Q: The target is a CpXC domain-containing protein: MVKVKYKVACPFCKTQHESEIDMAYRKDKKFNVRKSNKNLHICKNEKCSKEFIVEIDSHGGVSSMPTKSAEKDGIFPWEMIVDGKIVSIEEN

The starting nanobody, numbered sequentially along its chain, is: DVQLVESGGGLVNPGGSLRLSCAASGRTFSTYIMGWFRQAPGKEREFVVAIARLGYTDDAVSLEGRFTISRDNAKNTVYLQINSLRPEDTAVYYCASIEAGEILNIQSESSYSYWGQGTLVTVSS

Modelled complex:
């Protein structure tokens, strides 16, 4: 397992977030996205407080997007994807 | 601070369907996320599916969409619909919950603070 630290903006209000997620590598050195690759965030900006998802793909791409629950407000996740980045990877 | 009670397990034929329920009692913010895990004989417990109070869902990719979760917030109950059952779905199914927080890894077992005692699903071969 490795600890992946990332930086990303809330897709709604653009407030910066930093966090971490434990991930595993596949044999081909890509991330194993079948086990753990998503964090659910509640935006720390109190005037926003919206849910959003951070997803890390097998190549280490970081994205934030609204949850599917935003569809009841007419917001589709694929319309508001914001790119983030990995800031460090540490072995556990 | 919350009790989770699963029901609906039993013996089913391959290809059949089954609906599990998990009723929560206690403080409602302790069930912000409700999810299902399963443990087959001799295997580690694995994530199946989860649902947030506001309707976000996430499911294990390996289950090919055969597991659907729904939630009745007024009853504080979640339902797991299992379709196209296979012998390898035989397991004890556990309901679990996470209270609200700023960051929630809903696929990770370690994120869940409250657990039910499980309900057995057996798929005949």
């Amino acid at each position: 397992m490795v600890k992946v630290k990332y930086k990303v903006a809330c897709p709604f209000c653009k407030t910066q977030h930093e966090s971490e997620i434990d991930m595993a590598y596949r044999k081909d050195k890509k991330f194993n996205v079948r086990k753990s690759n998503k964090n659910l965030h509640i935006c720390k900006n109190e005037k926003c407080s919206k849910e959003f998802i951070v997803e890390i793909d097998s190549h280490g791409g970081v994205s934030s997007m609204p949850t599917k629950s935003a569809e009841k407000d007419g917001i589709f996740p694929w319309e508001m994807i914001v790119d983030g980045k990995i800031v460090s990877i540490e072995e556990n | 601070d919350v009790q989770l009670v699963e029901s609906g397990g039993g013996l089913v034929n391959p290809g059949g369907s089954l609906r599990l329920s998990c009723a929560a009692s206690g403080r409602t913010f302790s069930t912000y996320i409700m999810g299902w895990f399963r443990q087959a004989p001799g295997k580690e417990r694995e994530f199946v599916v989860a649902i947030a109070r506001l309707g976000y869902t996430d499911d294990a990719v390996s289950l090919e969409g055969r597991f659907t979760i729904s939630r009745d917030n007024a009853k504080n109950t979640v339902y797991l619909q299992i379709n196209s059952l296979r012998p390898e779905d035989t397991a004890v199914y556990y309901c679990a919950s996470i209270e609200a927080g700023e960051i929630l890894n809903i696929q990770s077992e370690s994120s869940y603070s409250y657990w039910g005692q499980g309900t057995l699903v057996t798929v005949s071969s």

A: All structures and outcomes here are computed predictions, with no experimental check.

Q: What does I103T, in CDR3, do?

A: This mutant is expected to be a stronger binder and becomes the reference. The starting nanobody has no reliably modelled position on the target, so there are no old contacts to compare. Thr103 hydrogen-bonds to the target's Ser19 and rests against Ser19, Asn39 and His41. A small hydroxyl-bearing side chain probably suits this polar patch better than isoleucine.

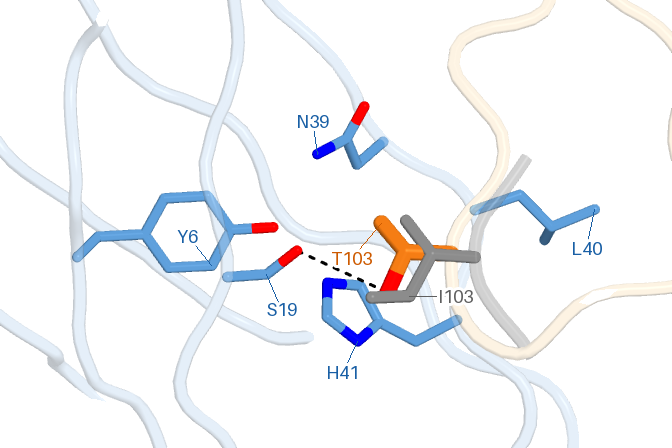
I103T, with the old side chain in gray, the new one in orange and target residues Ser19, Asn39 and His41 in blue. The close-ups each come from a single predicted structure, whose polar contacts are dashed; the text goes by what most predictions agree on, which may be fewer bonds.

Q: And N105Q, further along that loop?

A: It gives a better predicted binder and is carried forward. Like Asn105, Gln105 lies against the target's Ile21 and hydrogen-bonds to Ser36, but it also bonds to the backbone of Asp22, plausibly thanks to its extra methylene. The nanobody's Ile106 now meets the target's Leu40 as well.

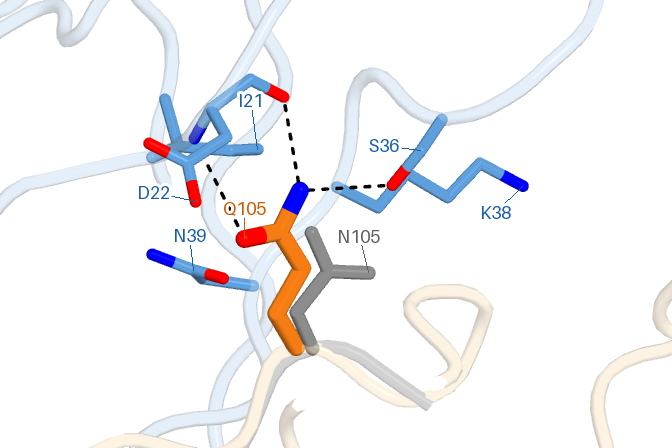
N105Q with target residues Ile21, Asp22 and Ser36.

Q: What happens with G101D, also in CDR3?

A: The mutant is a poorer predicted binder, so Gly101 stays. Glycine and aspartate alike only graze the target's Ile42, while the nanobody's Gln105 loses its hydrogen bond to target Ser36. The loop may depend on glycine's flexibility here.

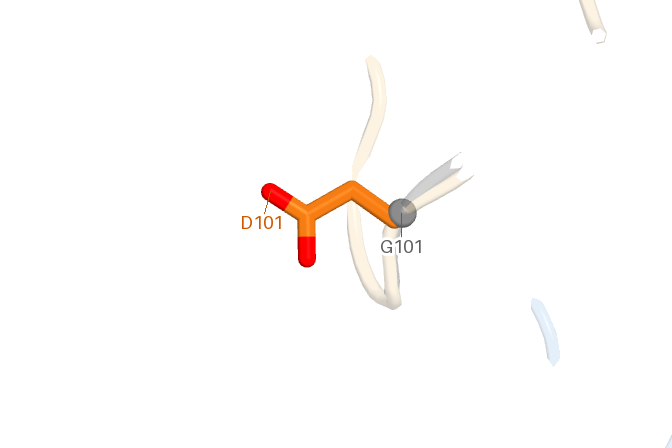
G101D, with no target residue near enough to draw.

Q: How does L104E in CDR3 fare?

A: Predicted binding is about the same, and the substitution is not kept. The backbone hydrogen bond with the target's Leu40 survives, but leucine's packing against that residue goes, and the nanobody's Tyr32 loses touch with target Ile42 and Glu51. New hydrogen bonds, from Thr103 to target His41 and from the Gln105 backbone to target Asn39, may offset those losses.

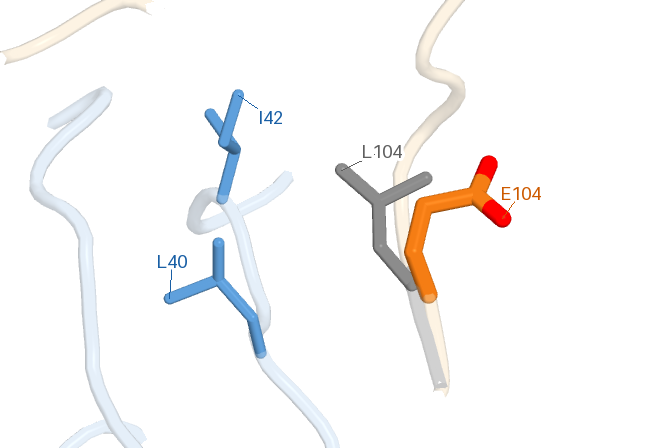
L104E with target residues Leu40 and Ile42.

Q: What about Y32N, in CDR1?

A: This is expected to be a much weaker binder, and the reference stands. Tyr32 leans on the target's Ile42 and Glu51 and hydrogen-bonds to the latter. With asparagine, the nanobody can no longer be placed with confidence, which suggests that the long aromatic side chain helps to anchor it.

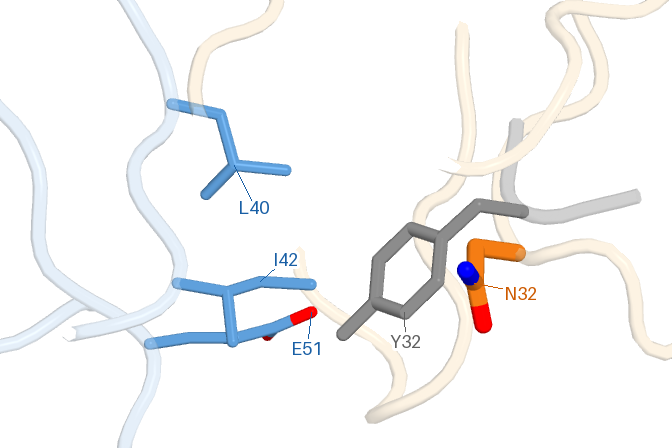
Y32N with target residues Leu40, Ile42 and Glu51.

Q: What does L54F do in CDR2?

A: It makes a poorer predicted binder and is dropped. Leu54 sits against the target's Glu51, whereas phenylalanine only brushes it. The rigid ring seems to fit less well, and it cannot offer the carboxylate a conventional hydrogen bond.

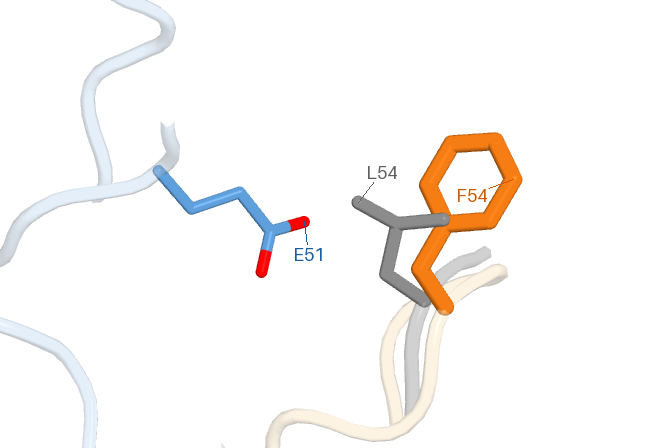
L54F with target residue Glu51.

Q: How does Y32H compare with the reference?

A: It is a far poorer predicted binder, so Tyr32 remains. Histidine is aromatic but shorter, and it replaces tyrosine's hold on the target's Ile42 and Glu51 with no lasting contact. CDR3 changes too: Thr103 loses its bond to target Ser19, and Leu104 its packing on target Leu40. The Gln105 backbone gains a bond to target Asn39 and Gln107 settles against target Ser36, apparently without compensating.

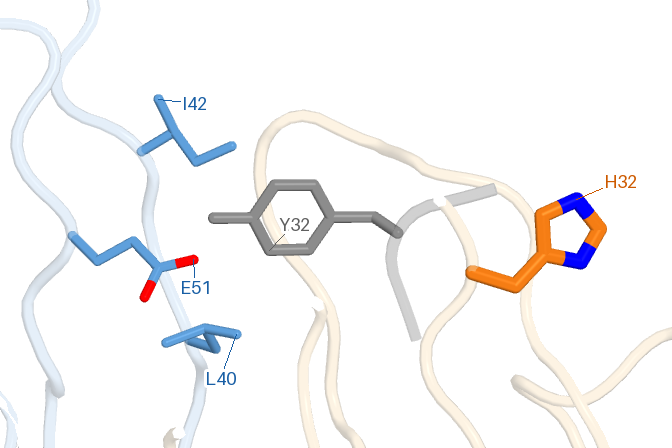
Y32H with target residues Leu40, Ile42 and Glu51.

Q: What comes of L104Y?

A: The mutant is expected to be a much stronger binder, and it takes over as the reference. Tyr104 keeps leucine's backbone hydrogen bond and packing with the target's Leu40, and extends to Ile42. Since glutamate here makes little difference, the gain probably comes from a broad ring covering both hydrophobic residues. Elsewhere, the Gln105 backbone bonds to target Asn39, while Tyr32 stops packing on target Glu51 and Thr103 loses its bond to target Ser19.

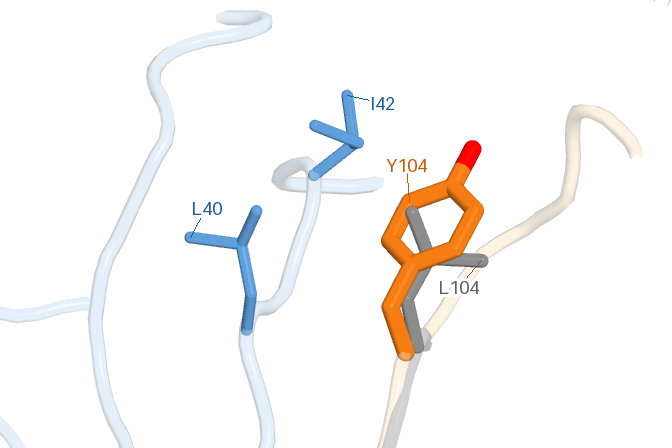
L104Y with target residues Leu40 and Ile42.

Q: And E102L, in CDR3?

A: It is neither a better nor a poorer predicted binder, and Glu102 is retained. Both residues pair their backbone with that of the target's Ile42, an interaction that needs no particular side chain. Leucine also packs against Ile42, to no evident benefit.

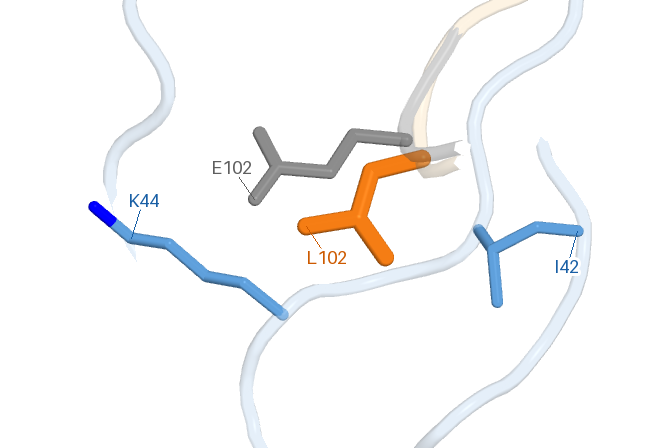
E102L with target residues Ile42 and Lys44.

Q: What is the effect of Q107E in the same loop?

A: Expected binding is essentially unchanged, so the reference stays. Gln107 hardly reaches the target's Ser36, while Glu107 forms a salt bridge with Lys38. Such a pair may gain little if the charges are already well served by water.

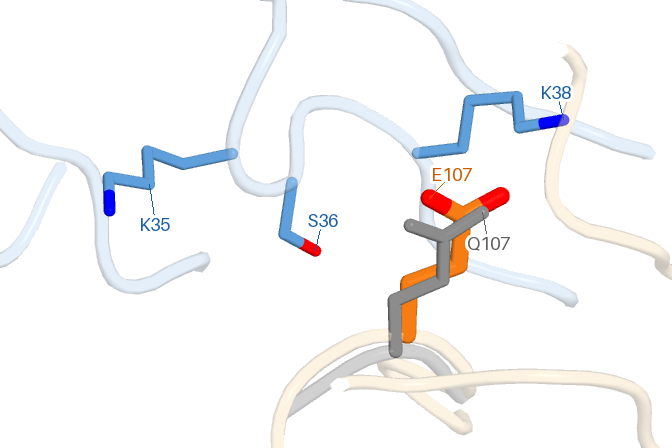
Q107E with target residues Ser36 and Lys38.

Q: Where does Y32V lead?

A: To a much poorer predicted binder, which is discarded. Tyrosine packs on the target's Ile42 and hydrogen-bonds to Glu51, but valine holds no steady contact. The nanobody's Glu102 also loses its backbone pairing with Ile42, although Thr103 gains a bond to target Asn39. Asparagine, histidine and valine each supply only part of tyrosine's chemistry, and all lack its reach.

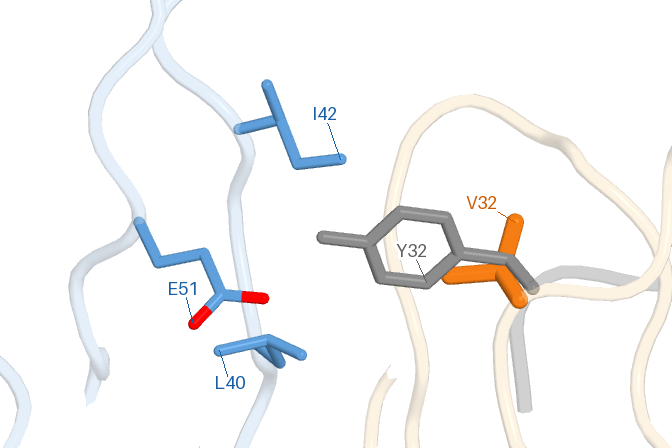
Y32V with target residues Leu40, Ile42 and Glu51.

Q: What does L54F do now that the reference carries Tyr104?

A: This time the mutant is a comparable predicted binder, and it is not adopted. Leucine's contact with the target's Glu51 disappears, and phenylalanine finds no stable partner. The contacts do not explain why this loss matters less here.

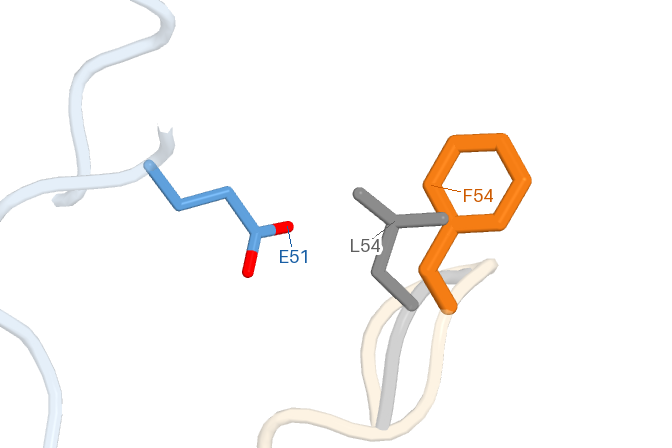
L54F beside target residue Glu51.

Q: How about G101T/E102L/S108R, all in CDR3?

A: The combination is expected to be a weaker binder and is set aside. Thr101, like glycine, only skims the target's Ile42, and Leu102 again adds packing there while keeping the backbone pairing. Ser108 scarcely meets target Ser36, whereas Arg108 lies against target Asp22 and forms a salt bridge with it. However, Tyr104 comes off Ile42 and the Gln105 backbone loses its bond to target Asn39. E102L alone is neutral, which points to the other substitutions or their interplay, without singling one out.

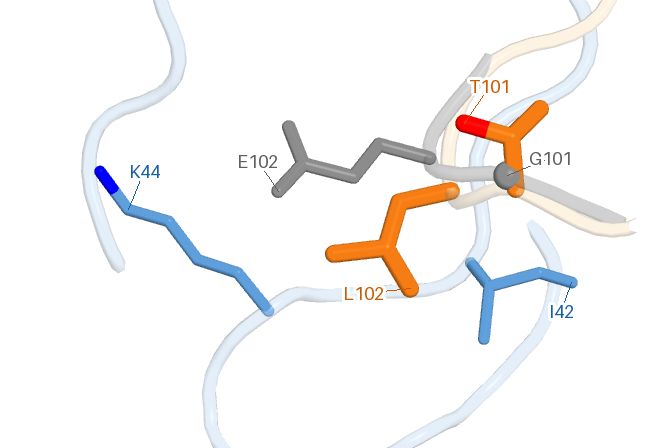
E102L and G101T with target residues Ile42 and Lys44.

Q: What does G55R do in CDR2?

A: The result is a poorer predicted binder, so Gly55 is kept. Either residue makes only glancing contact with the target's Ser69, so the contacts offer no explanation. Glycine may allow a turn that arginine strains.

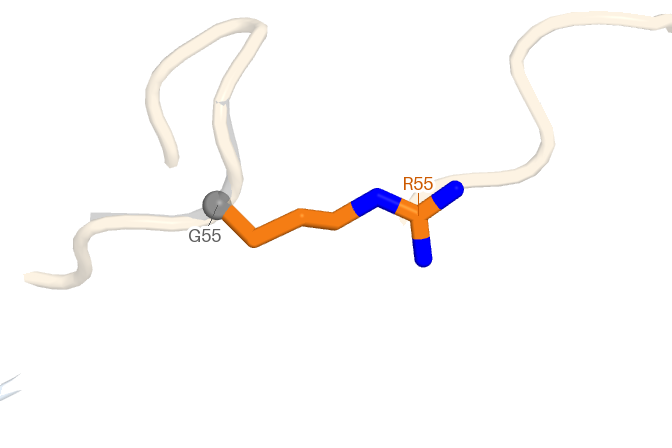
G55R, with no target residue close enough to show.

Q: And L54S/E102R/S108G?

A: This mutant is expected to be a stronger binder and becomes the reference. Ser54 hydrogen-bonds to the target's Glu51, where leucine merely packed. Arg102 preserves the backbone pairing with target Ile42, adds a hydrogen bond to the backbone of Cys43 and lies along Lys44. Gly108, like serine, is only just in touch with target Ser36. Thr103 gains packing on target Asn39, while the Gln105 backbone loses its bond to it. The new polar contacts plausibly help, but no substitution can be credited individually.

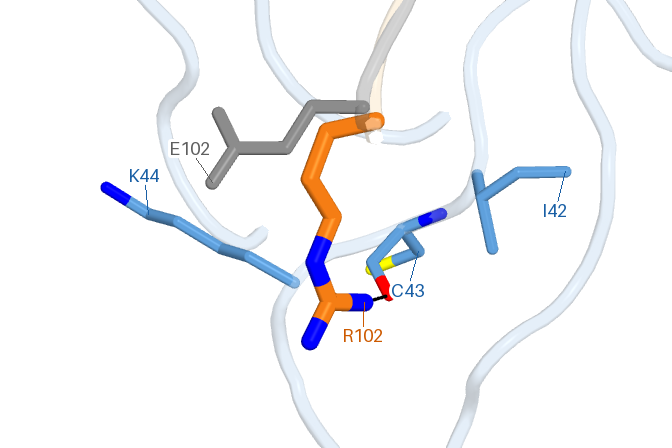
E102R with target residues Ile42, Cys43 and Lys44.

Q: What happens with Q105Y?

A: It is a poorer predicted binder, and Gln105 stays. Tyrosine matches glutamine's packing on the target's Ile21 and Asp22 and its hydrogen bonds to Ser36 and the Asp22 backbone, and it adds packing on Ser36. The contacts therefore do not account for the decline, though a stiff ring might be harder to accommodate.

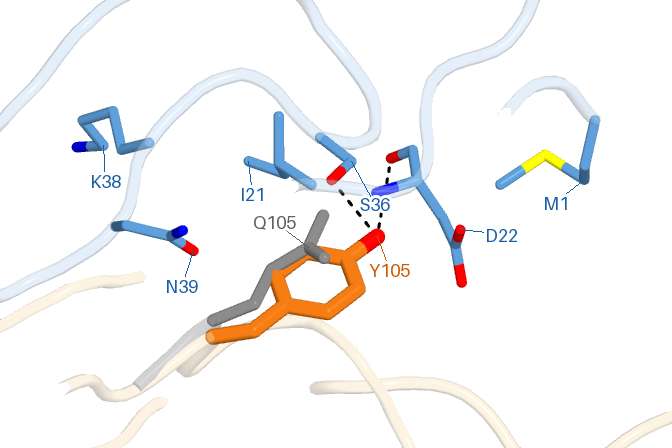
Q105Y with target residues Ile21, Asp22 and Ser36.

Q: Which design is best overall?

A: The one carrying L54S/E102R/I103T/L104Y/N105Q/S108G, which is expected to be a much stronger binder than the start and has a confidently modelled interface.

Its sequence is: DVQLVESGGGLVNPGGSLRLSCAASGRTFSTYIMGWFRQAPGKEREFVVAIARSGYTDDAVSLEGRFTISRDNAKNTVYLQINSLRPEDTAVYYCASIEAGRTYQIQGESSYSYWGQGTLVTVSS

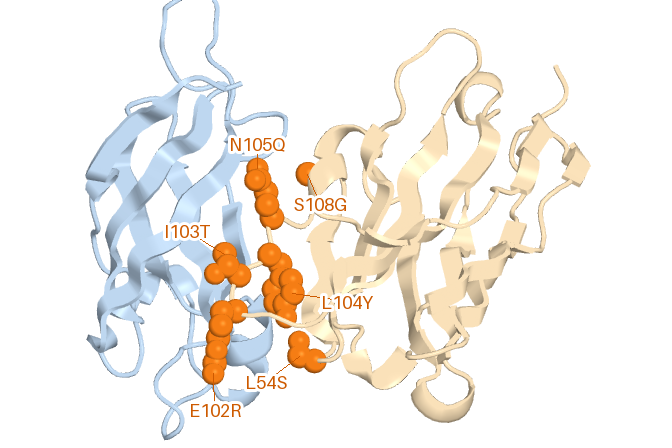
The final complex, with the target in pale blue, the nanobody in pale orange and side chains that differ from the start as orange spheres.

Q: What does this target want from a binder?

A: The predictions favor a CDR3 that pairs with the target's strand at Leu40 and Ile42, through the backbones of binder positions 104 and 102. They most clearly favor tyrosine at 104, covering both hydrophobic residues, and at 32, spanning target Ile42 and Glu51.

Around that core, they prefer small, polar Thr103 against target Asn39 and His41, and flexible Gln105 bridging target Asp22 and Ser36. Ser54 and Arg102 supply hydrogen bonds to target Glu51 and the Cys43 backbone, though they are supported only as a group with Gly108. The nanobody's Ile106 packs on target Leu40, its Tyr56 on Leu40, Ile53 and Thr67, and its Asp58 forms a salt bridge with Lys38, but no substitution tests these positions.

The predictions argue against shorter side chains at binder position 32, tyrosine at 105 and replacing Gly55 or Gly101, and they show no benefit from phenylalanine at 54. An added salt bridge or extra packing does not by itself promise a better predicted binder.